User: What chemical problem does a binder face on HslO, the Hsp33 family chaperone from Lactobacillales?

Reply: The surface mixes nonpolar side chains with acidic and basic ones, across helices, strands and loops. A binder must cover the greasy parts without stranding charges or backbone groups that need partners. Nothing here is measured in a lab: the structures and the verdict on each change come from computational prediction.

User: The target, possibly one domain of the protein, is: ILEKMPVQFKCDCSKEKFATALIAVGIDELNAMIDEDQGAEAVCQFCNNKYHYSEEELIELRDEAIRNTKQK

The starting 94-residue minibinder is: QSSIRVFPFIFILRLRGGNSYRKYYIFIIMLIKSLAEESEDEEEVIEEAKRIVREAREEGLSPEEAAKRVIDYLASKFGNAEAFREAFEAFLRN

The two are predicted to dock like this:
Amino acid sequence: ILEKMPVQFKCDCSKEKFATALIAVGIDELNAMIDEDQGAEAVCQFCNNKYHYSEEELIELRDEAIRNTKQK
Amino acid sequence: QSSIRVFPFIFILRLRGGNSYRKYYIFIIMLIKSLAEESEDEEEVIEEAKRIVREAREEGLSPEEAAKRVIDYLASKFGNAEAFREAFEAFLRN
Repeated sequence: ILEKMPVQFKCDCSKEKFATALIAVGIDELNAMIDEDQGAEAVCQFCNNKYHYSEEELIELRDEAIRNTKQK
Repeated sequence: QSSIRVFPFIFILRLRGGNSYRKYYIFIIMLIKSLAEESEDEEEVIEEAKRIVREAREEGLSPEEAAKRVIDYLASKFGNAEAFREAFEAFLRN
């Protein structure tokens, strides 16, 4: 038994974590994703979970990014 | 204050555009969000990463070289180069 450390069994991904990261990418890049890709799919390489973001969901994330800048 | 997980999420993005700098840029930002969640320095780290990419692009470096510069910065900032390098290598394979 080589690498049996407990931390290797816990994946820390979620749709919400990827969503938060997408918001941090910024308004300009989110607009480009909406316009050019009409969606996105993130696949975690550790647990192989798939998180789909529709065009509508990307728009919601872009709007959240806009609201975050207004708090400043 | 918050503990950072040892294994940051590595992902494959399926995008139609094919803009190599966009994929690397998104990867970098998402990696920072995964590793620096709730860090008071998070915003500063993201802005520095963006600056590093912009400077590398102006120098004519490849997206891979630009991302490597950011990975070196993050490894120095957070002191765990192995996790960042492993995430970057997995990204390059996909």

Each step alters the reference, the best design so far. What comes of E to Y at position 37 with N to T at position 94?

Reply: The calculation is indifferent, so the start remains the reference. The model cannot place the binder reliably with or without these loop substitutions, leaving no contacts to interpret.

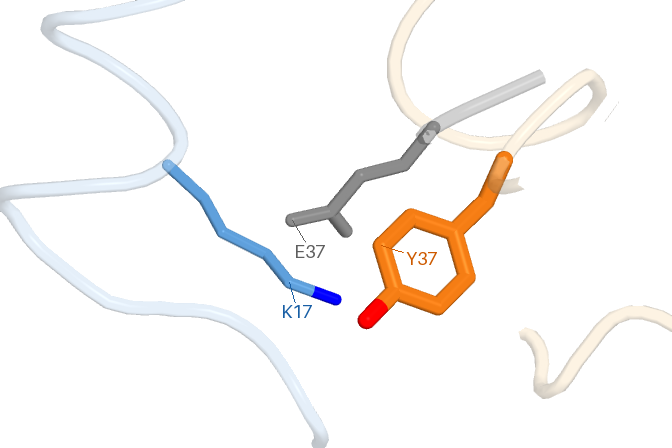
E to Y at binder position 37 with target K17, showing the old side chain in gray, the new in orange and the target in blue. Throughout, dashed lines are the polar contacts of just the one model drawn; the text goes by what most predictions agree on, which may be fewer bonds.

User: What about L to I at position 15?

Reply: Binding is about as likely as before, by the model, and the substitution is dropped. This loop residue changes its branching, but the pose stays uncertain.

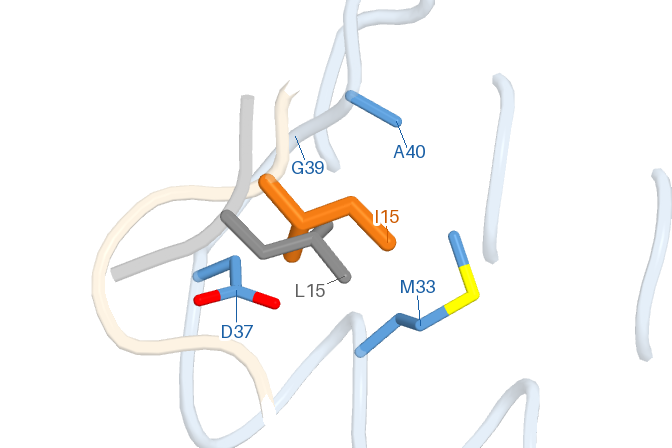
L to I at position 15, with target M33, D37 and A40.

User: And F to Y at position 9 with L to I at position 13?

Reply: The pair is favored by the calculation and enters the reference. A credible pose appears, with the binder's loop residue Y9 against target D12, C13 and K17, and its strand residue I13 against target F18. Tyrosine's hydroxyl may suit that partly polar spot, and isoleucine's branching suits strands, but their contributions cannot be separated.

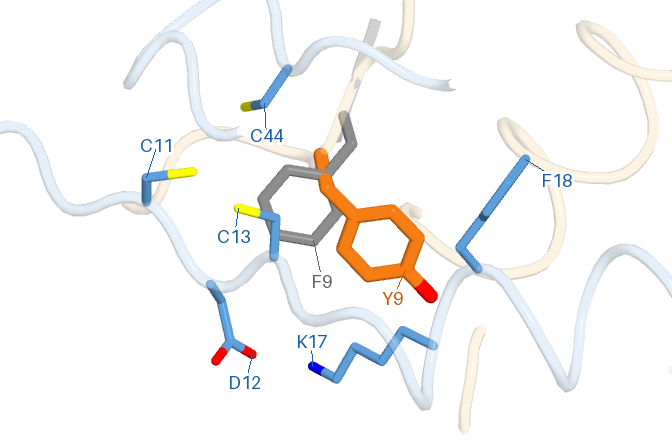
F to Y at position 9, with target D12, C13, K17 and F18.

User: What does P to H at position 8 do?

Reply: It makes the design more likely to bind, by the model, and is kept. The loop proline only grazes target F46, whereas histidine forms a backbone-to-backbone hydrogen bond with target D12. Proline lacks an amide hydrogen and restricts the chain, so its removal plausibly allows this pairing. Binder R14 loses contact with target E41.

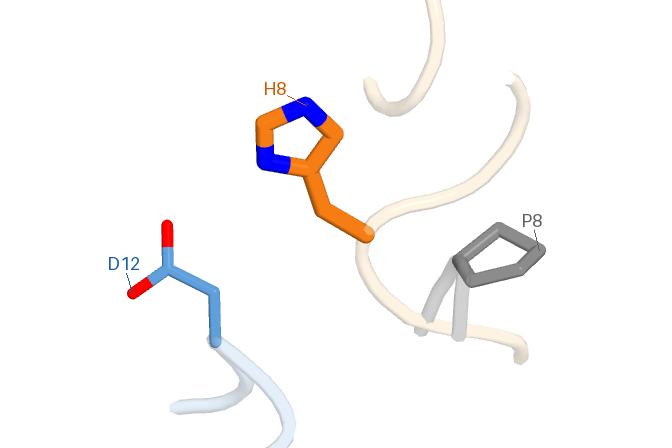
P to H at position 8, with target D12.

User: How does F to Q at position 7 fare?

Reply: The calculation disfavors it, so F7 stays. Phenylalanine only skims target F46, and glutamine skims K10 and F46. The cost may lie elsewhere in the loop: binder H8 loses its backbone bond to target D12, and binder R5 approaches target K10, a like charge.

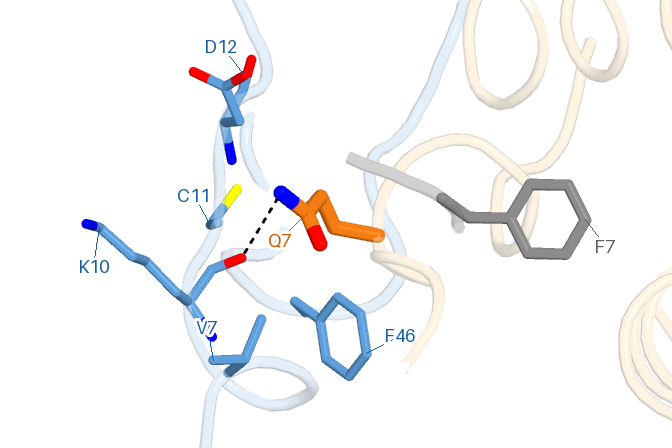
F to Q at position 7, with target K10, D12 and F46 and the old binder overlaid on the new pose.

User: What about G to S at position 17?

Reply: This is favored by the calculation and carried forward. Glycine's backbone already hydrogen-bonds to target D37. Serine keeps that bond and adds one from its side chain, and a hydroxyl is a natural partner for a carboxylate. Binder I4 and R5 also gain contact with target F46 and F9, respectively.

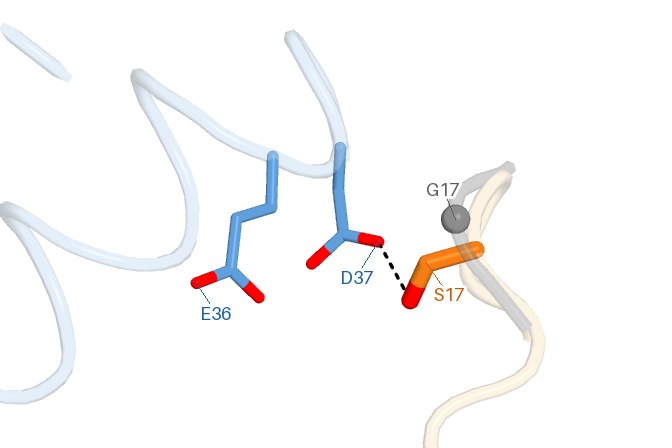
G to S at position 17, with target E36 and D37.

User: And R to K at position 16 with A to I at position 90?

Reply: By the model, binding becomes more likely, and both join the reference. Like arginine, the lysine lies against target D37 and hydrogen-bonds to Q38, though the bond to D37's backbone goes. In the binder's fourth helix, I90 reaches target Q45, where alanine has no lasting contact. That added surface may help, but neither substitution is tested alone.

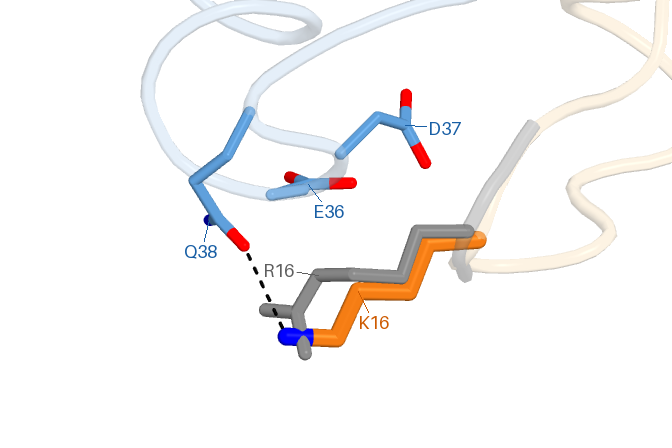
R to K at position 16, with target E36, D37 and Q38.

User: What follows from L to F at position 15 with M to W at position 30?

Reply: The pair is strongly disfavored by the calculation and discarded. Binder L15 touches target D37 and A40, while phenylalanine retains only D37. In the first helix, tryptophan extends methionine's contact with target F18 to K17 and A21. However, binder H8, I10 and I26 lose their links to target D12, F46 and V25, respectively. One or both rings may be too bulky for the fit.

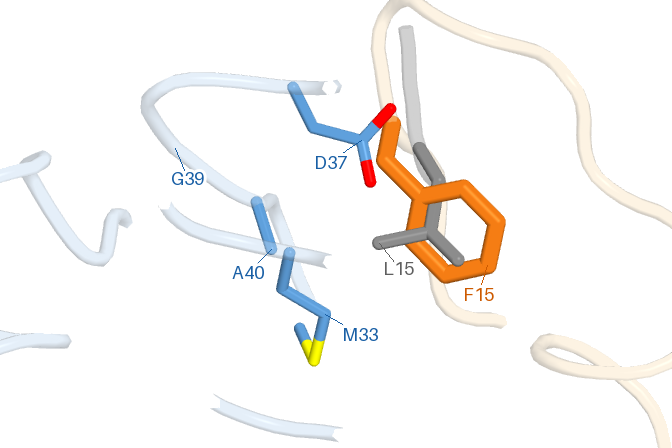
L to F at position 15, with target M33, D37 and A40.

User: How about I to L at position 29 with I to K at position 46?

Reply: The design is far less likely to bind, by the model, so both isoleucines stay. Binder I29, in the first helix, covers target A21, A24 and V25, but leucine meets only V25. Position 46, in the second helix, just brushes target A24 either way. Binder F11 also leaves target C13, C44 and Y51. A poorer shape at 29 or the new charge at 46 could be responsible.

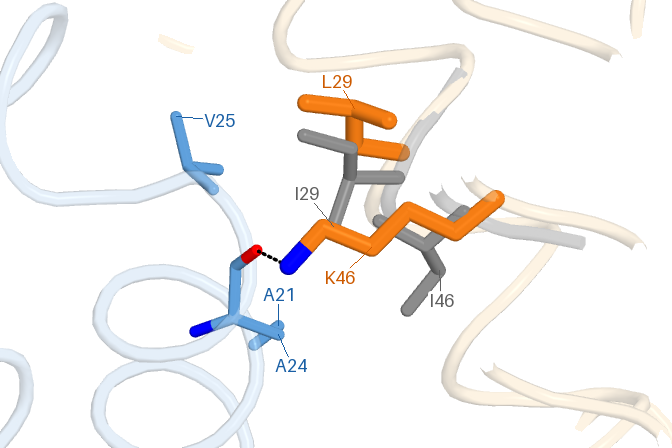
I to L at position 29 and I to K at position 46, with target A21, A24 and V25.

User: What does F to K at position 11 do?

Reply: The calculation disfavors it heavily, and the reference is unchanged. From the binder's strand, F11 nestles among target C13, F18, A42, C44 and Y51. Lysine instead lies along target V43 and Q45, hydrogen-bonding to V43's backbone and to N48, while binder H8 and Y9 lose contacts. The largely nonpolar pocket probably cannot accommodate a charge.

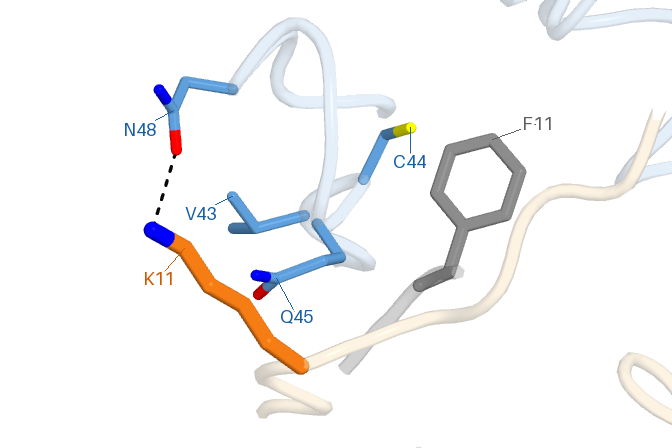
F to K at position 11, with target V43, Q45 and N48 and the old binder overlaid on the new pose.

User: What about F to A at position 11, I to V at position 26 and K to L at position 33?

Reply: Together they make binding much less likely, by the model, and none is kept. Alanine retains only target F18 from the pocket. In the binder's first helix, I26 spans target F18, L22, V25 and M33, while valine reaches just V25. Leucine at 33 touches target T20 and A21, as lysine does. Lost nonpolar coverage is a possible cause, but the blame cannot be assigned from this step.

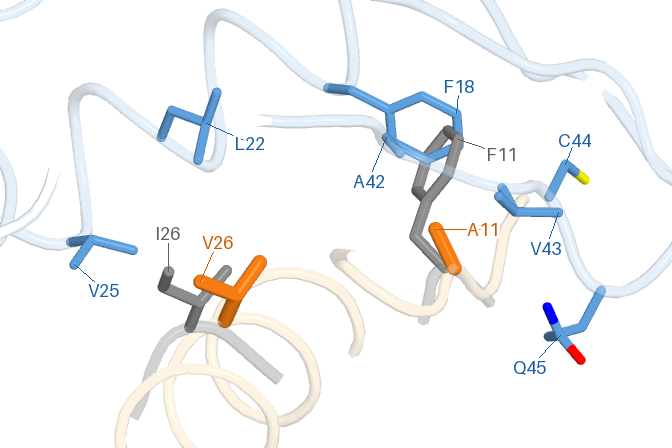
F to A at position 11 and I to V at position 26, with target F18, L22, V25 and A42.

User: And Q to S at position 1, F to A at position 11 and S to L at position 20?

Reply: This set is favored by the calculation and becomes the reference. Binder positions 1 and 20 have no persistent target contact before or after. A11 again touches only target F18, while binder H8, Y9 and I13 gain contact with target D12, F18 and E41, respectively, and some other contacts lapse. The contacts do not clearly explain the gain. Still, alanine is tolerated here, which suggests that the previous step's loss involves position 26 or 33.

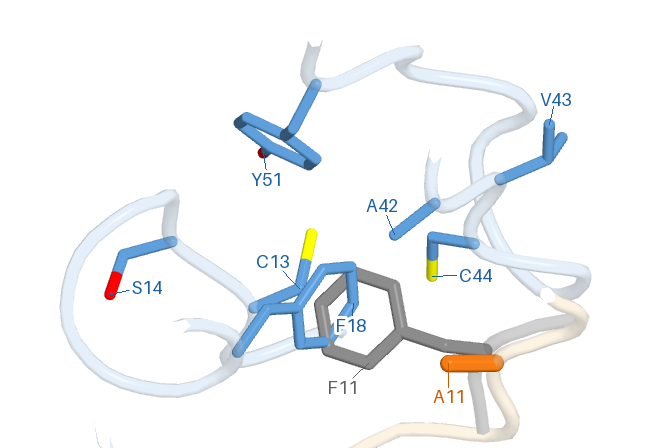
F to A at position 11, with target C13, F18, A42, C44 and Y51.

User: What comes of I to K at position 4 with I to V at position 13?

Reply: The calculation shows no real preference, so the reference stands. Binder position 4 gives up target F46, and valine keeps only A42 of the target's A40, E41 and A42. Even binder H8's backbone bond to target D12 goes, while binder R5 gains one to the backbone of target K10. The lost contacts seem dispensable in this setting.

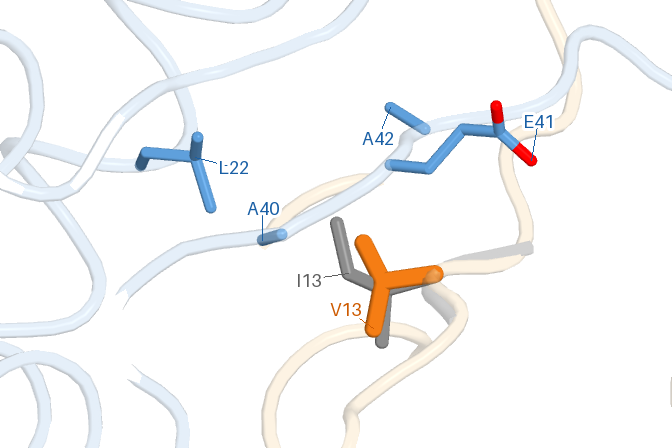
I to V at position 13, with target A40, E41 and A42.

User: What about E to R at position 47?

Reply: Predicted binding is essentially level, and E47 stays. Neither side chain, in the binder's second helix, holds a contact with the target, which probably explains why the charge reversal goes unnoticed.

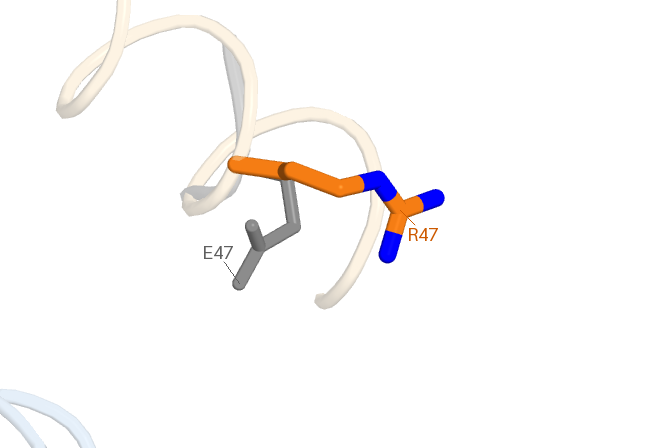
E to R at position 47, with no target residue near enough to draw.

User: How does F to L at position 7 with I to V at position 29 fare?

Reply: It is sharply disfavored by the calculation, and neither is adopted. Beyond phenylalanine's light touch on target F46, L7 pairs its backbone with target Q8 and K10 and rests against F9 and F46. V29 keeps isoleucine's partners, target A24 and V25. Meanwhile binder I4, H8 and I13 lose target F46, D12 and A40, respectively. The rearranged loop or the smaller helix residue may be costly, but the contacts do not settle which.

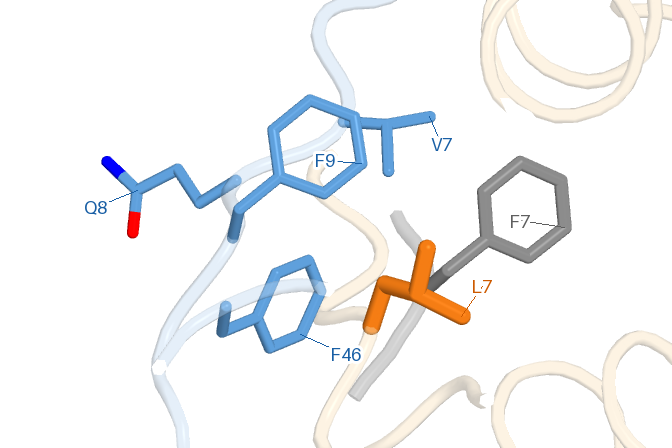
F to L at position 7, with target Q8, F9 and F46.

User: What does N to Q at position 94 do?

Reply: The design is about equally likely to bind, by the model, so N94 stays. The longer amide turns a glancing contact with target Q45 into a fuller one, apparently too peripheral to matter.

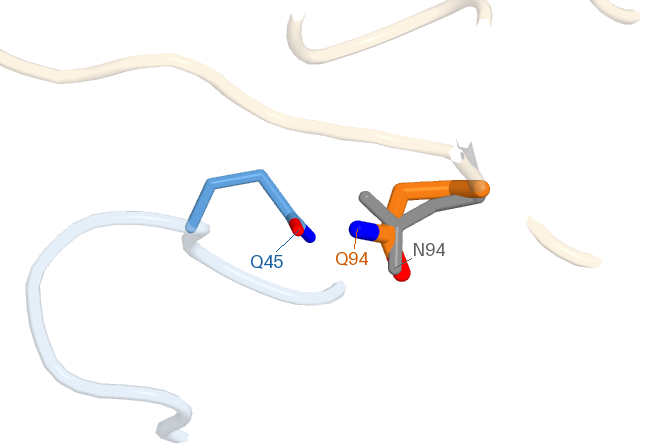
N to Q at position 94, with target Q45.

User: Which design comes out best overall?

Reply: The reference carrying binder S1, H8, Y9, A11, I13, K16, S17, L20 and I90. By the model, it is far more likely to bind than the start and has a confident interface.

Its sequence is: SSSIRVFHYIAIIRLKSGNLYRKYYIFIIMLIKSLAEESEDEEEVIEEAKRIVREAREEGLSPEEAAKRVIDYLASKFGNAEAFREAFEIFLRN

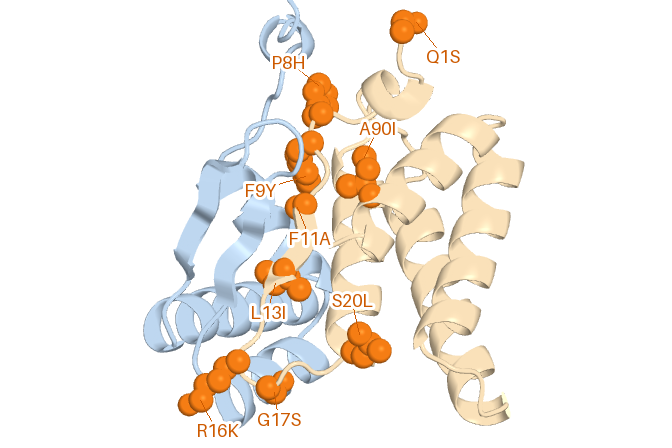
The final complex, with the target pale blue, the binder pale orange and side chains that differ from the start as orange spheres.

User: So what does this target want from a binder?

Reply: The predictions favor backbone pairing beside nonpolar packing. Binder I10, I12 and R14 pair with the backbone of target Q45, V43 and E41, and H8, replacing proline, pairs with D12. Binder Y9, A11, I26, I29 and M30 cover the nonpolar face around target F18, A21, L22, A24 and V25, while I13 and L15 lie by target A40.

The acidic rim takes hydrogen-bond donors and positive charges: binder S17 at target D37, R14 at E41, and R22 at E29, E36 and D37. Of these, only S17 is tested directly.

The calculation disfavors lysine at binder position 11, where alanine or phenylalanine is accepted, and glutamine in place of F7. It also argues for caution with larger rings at 15 and 30, and with replacing I26 or I29, although those substitutions appear only in combinations. More contacts do not by themselves make a design more likely to bind, by the model.